# Side-chain substitutions in a helical minibinder

The starting design, a 70-residue minibinder, lay with its first helix against an HTH HARE-type domain-containing protein from Rhizobiaceae.

Target sequence: MQQSTNRPQATPAHAALVSIDRQVATLEKRREEMRAEMARLEAETRQVDVDLKHLRDAKRSLSLLGANPDDRPNHLDELPDVPEDFAKRRIQRPDAQAWQVRQQAYRILKDQGHPLSRIEIYDRLKALGVEIDHPTPAKRLGRILTDAKEEFVYRDNGYWIAGEPITVPAERPKRFRTRRKPKEI

Starting design: PSPAERERRRQIRWTRYEIRNVRDAMRGFRGMLATPGQSPENRRFFEMLLRMTQGMLDELQAKLRRLEAQ

Computed backbone of the complex, before any changes:
Amino acid sequence: MQQSTNRPQATPAHAALVSIDRQVATLEKRREEMRAEMARLEAETRQVDVDLKHLRDAKRSLSLLGANPDDRPNHLDELPDVPEDFAKRRIQRPDAQAWQVRQQAYRILKDQGHPLSRIEIYDRLKALGVEIDHPTPAKRLGRILTDAKEEFVYRDNGYWIAGEPITVPAERPKRFRTRRKPKEI
Amino acid sequence: PSPAERERRRQIRWTRYEIRNVRDAMRGFRGMLATPGQSPENRRFFEMLLRMTQGMLDELQAKLRRLEAQ
Repeated sequence: MQQSTNRPQATPAHAALVSIDRQVATLEKRREEMRAEMARLEAETRQVDVDLKHLRDAKRSLSLLGANPDDRPNHLDELPDVPEDFAKRRIQRPDAQAWQVRQQAYRILKDQGHPLSRIEIYDRLKALGVEIDHPTPAKRLGRILTDAKEEFVYRDNGYWIAGEPITVPAERPKRFRTRRKPKEI
Repeated sequence: PSPAERERRRQIRWTRYEIRNVRDAMRGFRGMLATPGQSPENRRFFEMLLRMTQGMLDELQAKLRRLEAQ
């Protein structure tokens, strides 16, 4: 009837260390779960952003069908010519579409006299009959213009012609005049 | 070119612009259908929008053919 206490003797320090190890494991598991949740939410957010872009682009395109846009069409005959030095840069690439896009974007911007956003340029390219063969044409347009650093610059929330003065003040609502949301008290 | 021919060319360019806008919208709806885990309700909604815009495209293409045949 002698029940030996052959279990390892738990000193107060040993018991505390075991409890700490359990808490560390619990917190590590919780951290892993939180990281997995953050990654899932980030992926969902990216997908929502893609979906919103598709819907906004579709709404914009369809709303143009119900009204006659400005009868002043951006026809090639009514746009300024491309300067000779710009035209001489056309050429190093077999990608004739990217060159056509840069050429017409120059003409659009020169006619406008102030920077335009990627979407504003894309809408004008569509009106001119310039097509961009890409699943996301406006995104491709932005890449073409951004890569053409000698020809275009990004300023004033849009693309502009490198090395040329802006001749007309922008008429769009200025987002910087809309106040940032103040922190609530 | 005569005034009538100039007007016909203007209508052709405009109709082509409308066609491009319908195609852009359809590309967007197809993008929504390609979303992983798209709900059955949303799938039916975007499939309906594709049918409606296909009808618009067909009408615009018929208009374009008439204008080009003049």

The binder's Ala25, Phe29 and Met32 followed a target helix bearing Leu55, Ala58 and Leu62, supported by Phe46 from the binder's second helix. Alongside, the binder's Arg20, Asn21 and Asp24 made polar contacts with target Lys126. All structures and outcomes here were computed, and none was measured in an assay. Each variant altered the template, meaning the best binder so far, and was compared with it.

## 1. Positions 24 and 25

Glutamate in place of Asp24, with leucine in place of Ala25, was predicted to be strongly deleterious. Asp24 had hydrogen-bonded to target Tyr122 and formed a salt bridge with target Lys126, while Ala25 had nestled against target Ala58 and Leu62. The variant could not be placed reliably; either longer side chain may have crowded the interface.

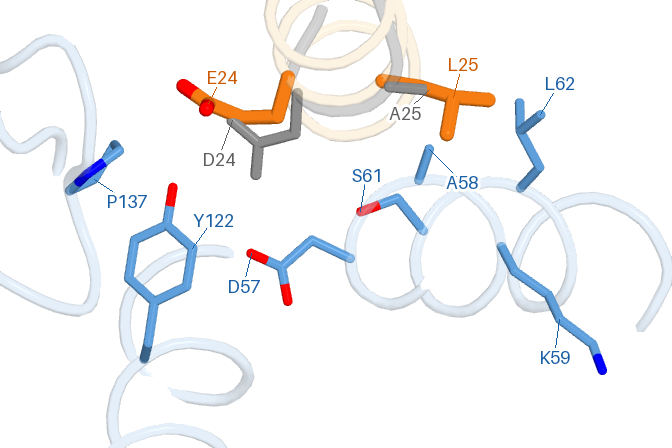
Glu24 and Leu25 near target Ala58, Leu62 and Tyr122, overlaid on the template's pose, with old side chains gray, new ones orange and target residues blue. The close-ups each come from a single predicted structure, whose polar contacts are dashed; some don't hold up in repeat predictions, and the text doesn't count them.

## 2. Positions 18 and 24

With glutamine in place of Glu18 and alanine in place of Asp24, the binder was much less likely to bind, by the model. Its position became uncertain. Glu18 had rested on target Leu65, and alanine could not reproduce Asp24's polar bonds, but neither substitution was tested alone.

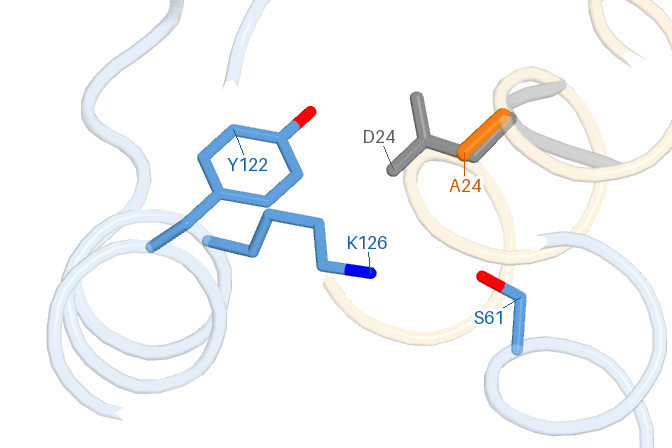
Alanine in place of Asp24, overlaid on the template's pose, with target Tyr122 and Lys126.

## 3. Position 29

Alanine in place of Phe29 was predicted to be deleterious. The ring had covered target Ala58, and without it no dependable pose emerged. A methyl group probably left too much of this hydrophobic space unfilled.

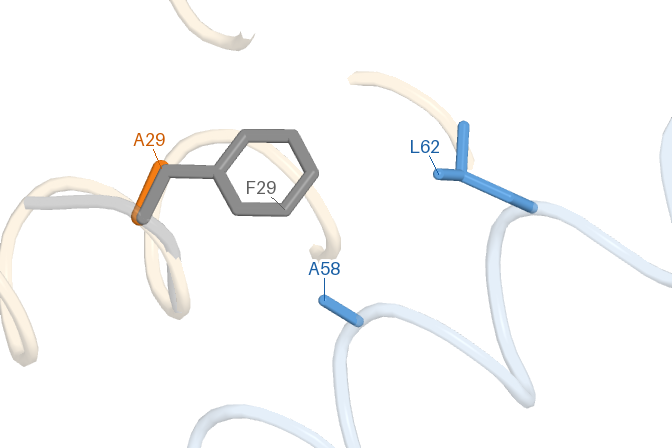
Alanine in place of Phe29, beside target Ala58 and Leu62.

## 4. Position 25

Glutamate in place of Ala25 made binding far less likely, by the model. No reliable arrangement was found. Against target Ala58 and Leu62, glutamate presumably brought both excess bulk and a charge that was costly to bury.

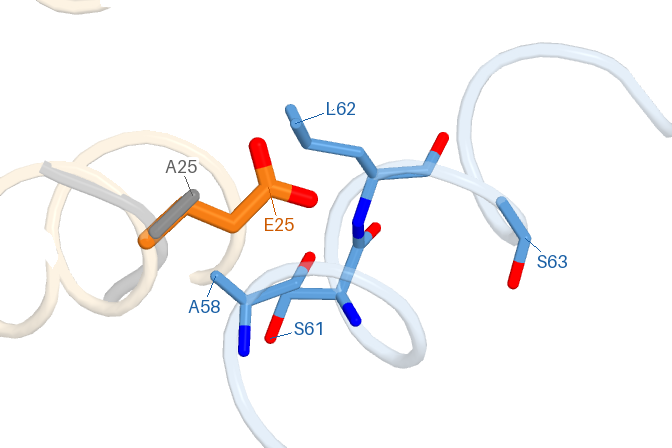
Glutamate in place of Ala25, overlaid on the template's pose, with target Ala58 and Leu62.

## 5. Positions 17 and 28

Serine in place of Tyr17 and valine in place of Gly28 were together predicted to be deleterious. Tyr17 had leaned on target Lys126 and Ala127, whereas Gly28 only grazed target His54. The new pose was uncertain; losing the ring or adding a branched side chain could each have contributed.

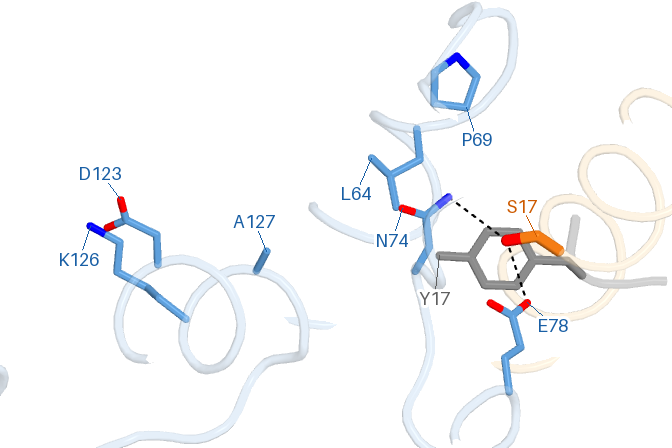
Serine in place of Tyr17, near target Lys126 and Ala127.

## 6. Positions 25 and 32

The predicted effect of glycine in place of Ala25, with leucine in place of Met32, was neutral. Leu32 kept methionine's contacts with target Asp51, His54 and Leu55, while Gly25 only brushed the target. The binder's Asn21 settled against target Lys126, and its Phe46 left target Leu55. Position 25 apparently tolerated shrinking better than enlargement. The template was retained.

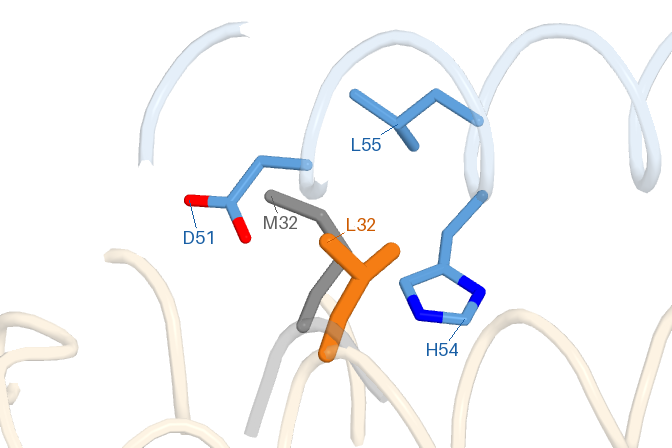
Leucine in place of Met32, with target Asp51, His54 and Leu55.

## 7. Positions 27 and 28

A variant with glutamate in place of both Arg27 and Gly28 was less likely to bind, by the model. Arg27 had lain against target Pro135 and Pro137. The added negative charges may have suited this surface poorly, but the pose was too uncertain to tell.

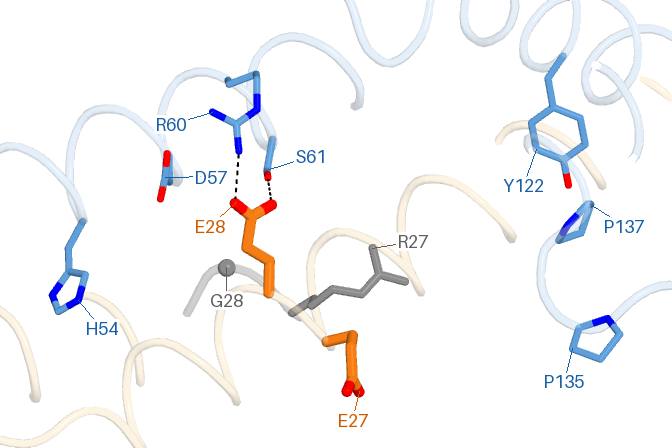
Glu27 and Glu28, near target His54, Asp57, Pro135 and Pro137.

## 8. Positions 21 and 28

Aspartate in place of Asn21, combined with arginine in place of Gly28, was predicted to be highly deleterious. Asn21 had touched target Ser61 and Leu64 and hydrogen-bonded to target Lys126. With no trustworthy pose, a partly buried charge at 21 and crowding at 28 both remained possible causes.

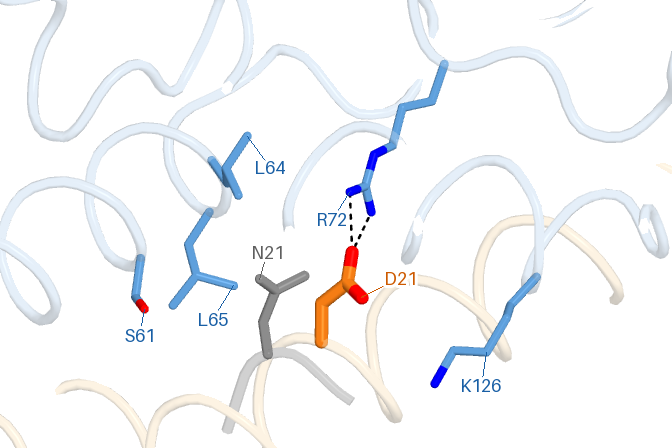
Aspartate in place of Asn21, near target Ser61, Leu64 and Lys126.

## 9. Positions 14 and 29

Binding became much less likely, by the model, with phenylalanine in place of Trp14 and proline in place of Phe29. Trp14 had met target Pro69, and Phe29 target Ala58. The variant found no convincing placement. Proline, which lacks a backbone amide hydrogen, may have disrupted the helix, though its effect was not isolated.

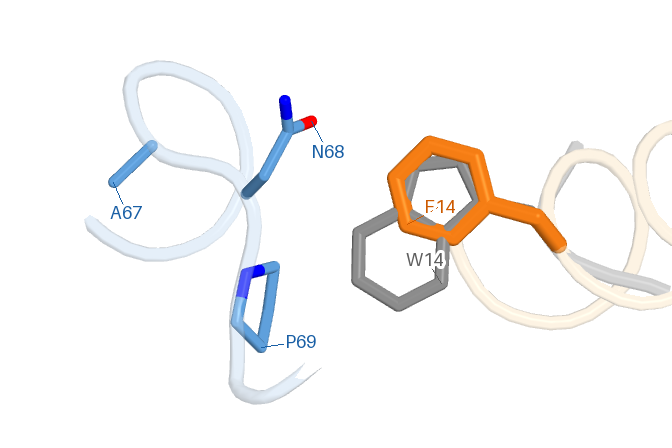
Phenylalanine in place of Trp14, overlaid on the template's pose, with target Ala67, Asn68 and Pro69.

## 10. Positions 17 and 24

Glutamate in place of both Tyr17 and Asp24 was predicted to be deleterious. Both original residues had engaged target Lys126, and the variant's pose was unreliable. Offering that lysine more negative charge apparently did not make up for the changes in shape.

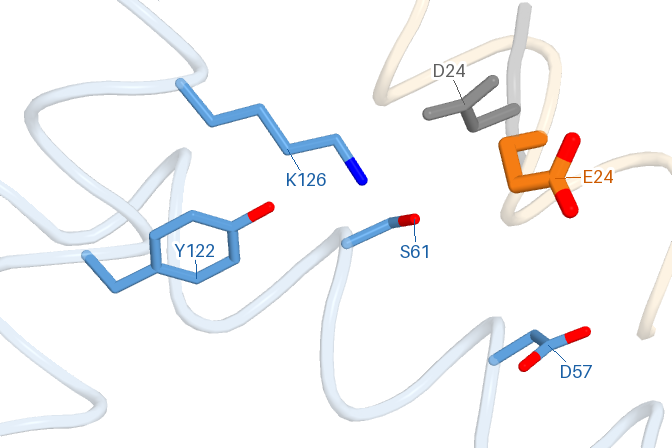
Glutamate in place of Asp24, near target Tyr122 and Lys126.

## 11. Positions 18 and 24

Aspartate in place of Glu18, with valine in place of Asp24, was predicted to be neutral. The binder shifted. Asp18 stayed on target Leu65 and gained a salt bridge to target Arg72, while Val24 met target Ser61 instead of Tyr122 and Lys126. The binder's Arg20 traded its backbone hydrogen bond with target Lys126 for a salt bridge to target Asp123. New contacts seemingly offset the losses, and the template stayed unchanged.

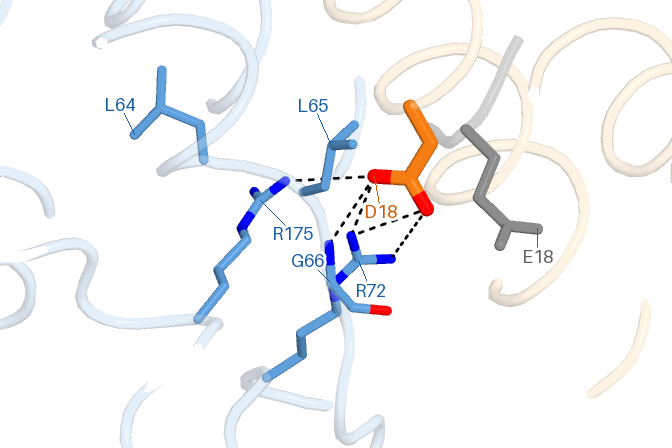
Aspartate in place of Glu18, with target Leu65 and Arg72.

## 12. Positions 20 and 28

Asparagine in place of both Arg20 and Gly28 was predicted to be strongly beneficial. Arg20 had hydrogen-bonded to the backbone of target Lys126; Asn20 bonded to the backbones of both Lys126 and Val130, as suits a short amide that can donate and accept. Asn28 added a hydrogen bond to target Ser61. The binder's Arg13 and Arg16 also reached target Leu128 and Gly129, respectively. This variant became the template.

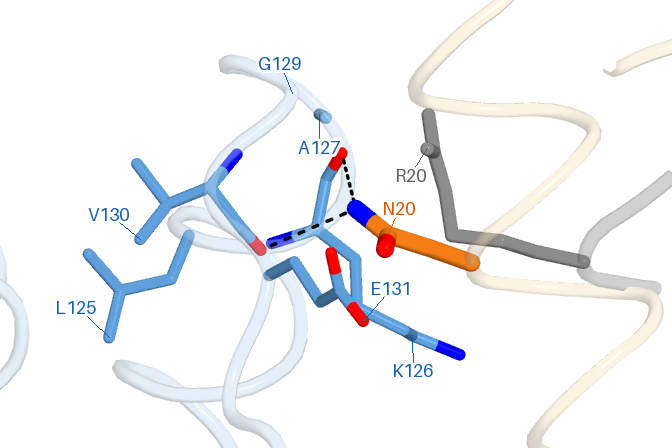
Asparagine in place of Arg20, with target Lys126, Gly129 and Val130.

## 13. Positions 21 and 27

Tyrosine in place of both Asn21 and Arg27 left the binder less likely to bind, by the model. The pose moved. Tyr21 lay on target Leu64 and Leu65, without the hydrogen bond to Lys126. Arg27 had bonded to the backbone of target Ile132 and His134, whereas Tyr27 met target Arg90, Pro94 and Ala96. The rings' new contacts apparently failed to compensate.

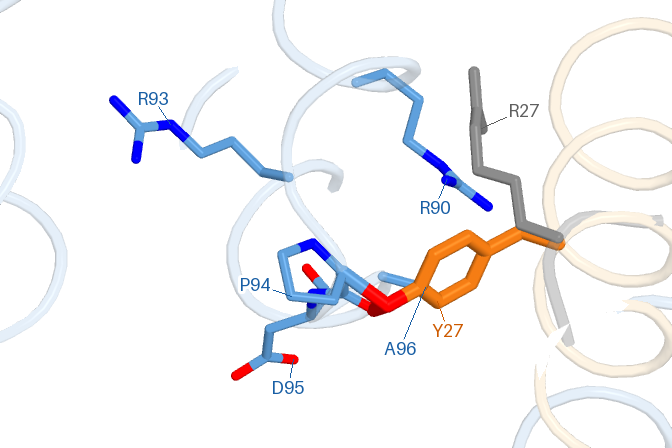
Tyrosine in place of Arg27, near target Arg90, Pro94 and Ala96, with the old binder overlaid on the new pose.

## 14. Position 49

Methionine in place of Leu49, in the second helix, was predicted to be beneficial. Leu49 had touched target Leu62, yet Met49 made no consistent target contact, so the contacts did not explain the gain. The substitution was carried into the template.

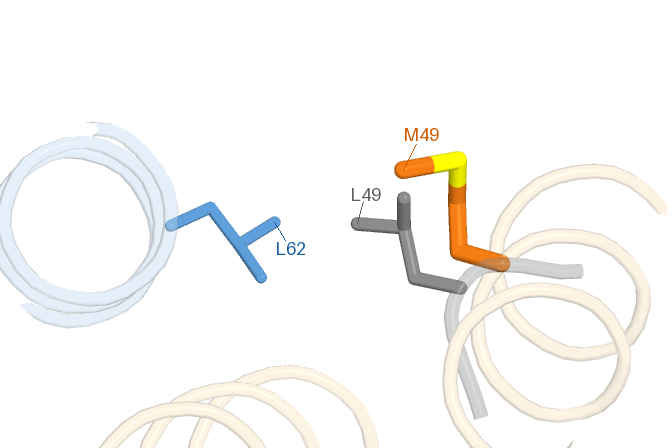
Methionine in place of Leu49, with target Leu62.

## 15. Position 29

With tryptophan in place of Phe29, binding was less likely, by the model. The larger ring kept target Ala58 but exchanged Leu62 for Leu55. Since alanine had also fared worse, the site seemed to call for phenylalanine's particular size and shape.

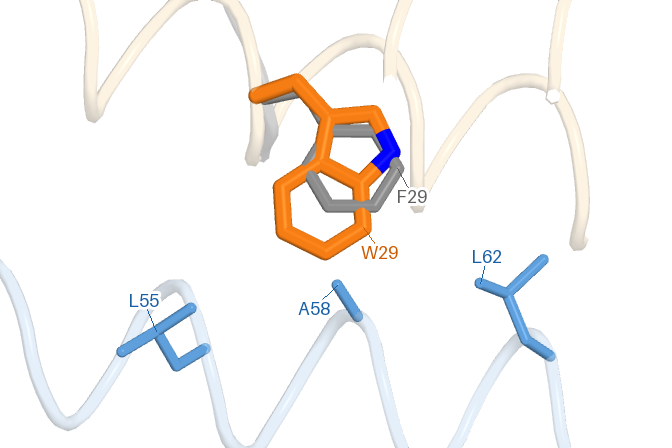
Tryptophan in place of Phe29, with target Leu55, Ala58 and Leu62.

## 16. Positions 13 and 21

Phenylalanine in place of Arg13 and leucine in place of Asn21 were jointly predicted to be very deleterious. Phe13 added contacts with target Leu76 and Ala127 but gave up the salt bridge to Asp77. Leu21 gained target Leu65 but lost the hydrogen bond to Lys126, and the binder's Tyr17 withdrew from target Leu64 and Lys126. Hydrophobic contact seemed a poor exchange for these polar bonds.

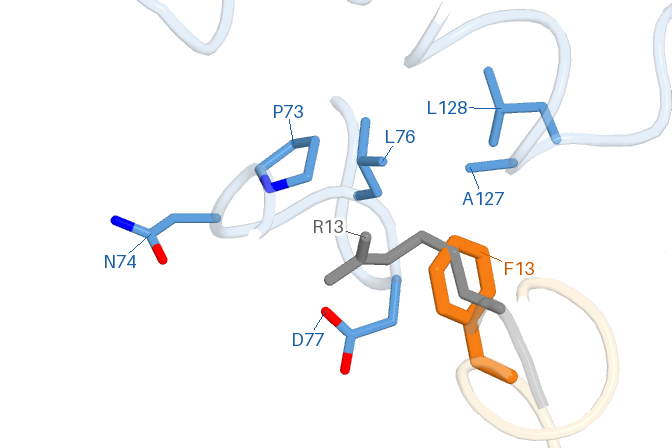
Phenylalanine in place of Arg13, near target Leu76, Asp77 and Leu128.

## 17. Position 20

Arginine in place of Asn20, restoring the original residue, was predicted to be strongly deleterious. The backbone hydrogen bond to target Lys126 survived, but that to Val130 disappeared. The binder's Arg13 lost target Asp77 and Leu128, and its Arg16 lost target Gly129. This single substitution showed that Asn20 mattered in its own right, probably by letting the helix sit closely against the target loop.

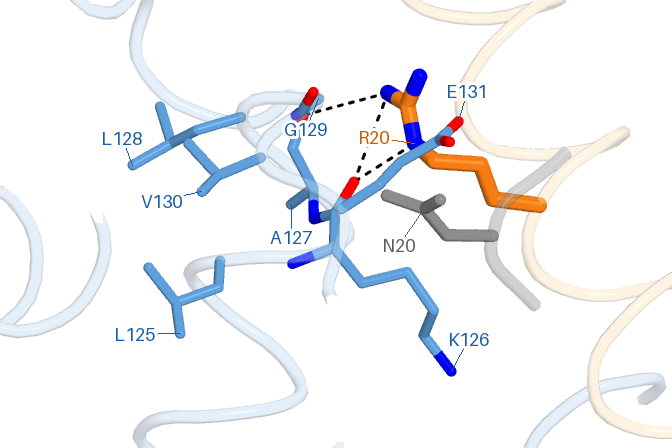
Arginine in place of Asn20, with target Lys126, Gly129 and Val130.

## What the target favors

The best design was variant 14, carrying Asn20, Asn28 and Met49. It had a confidently modelled interface and was far more likely to bind than the starting design, by the model.

Final design: PSPAERERRRQIRWTRYEINNVRDAMRNFRGMLATPGQSPENRRFFEMMLRMTQGMLDELQAKLRRLEAQ

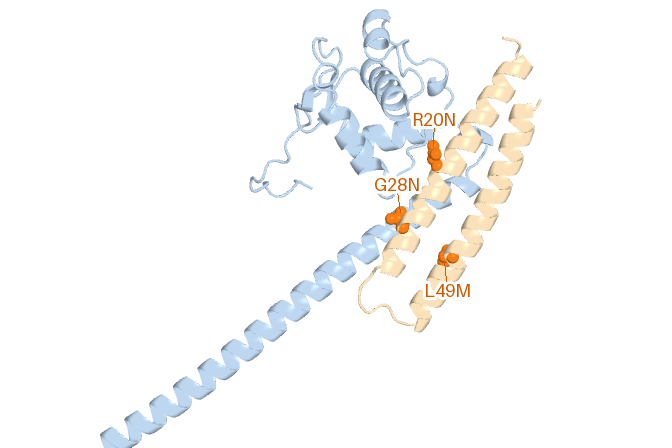
The final complex, with the target pale blue, the binder pale orange and the substituted side chains as orange spheres.

The predictions favored a short amide at binder position 20, bonding to the backbone of target Lys126 and Val130. The binder's Tyr17, Asn21 and Asp24 also gathered around that lysine, although Asp24 was dispensable in one shifted pose. Its Arg13 paired with target Asp77, its Arg27 bonded to the backbone of target His134, and its Asn28 finally bonded to target His54. Support for these residues came only from contacts and paired substitutions.

Against the target's hydrophobic helix face, the predictions favored a small residue at binder position 25, phenylalanine at 29, and methionine or leucine at 32, with methionine at 49 for reasons unresolved. They argued against arginine at 20, bulk or charge at 25, a much smaller or larger side chain at 29, and trading the polar bonds of positions 13, 21 and 27 for hydrophobic contact.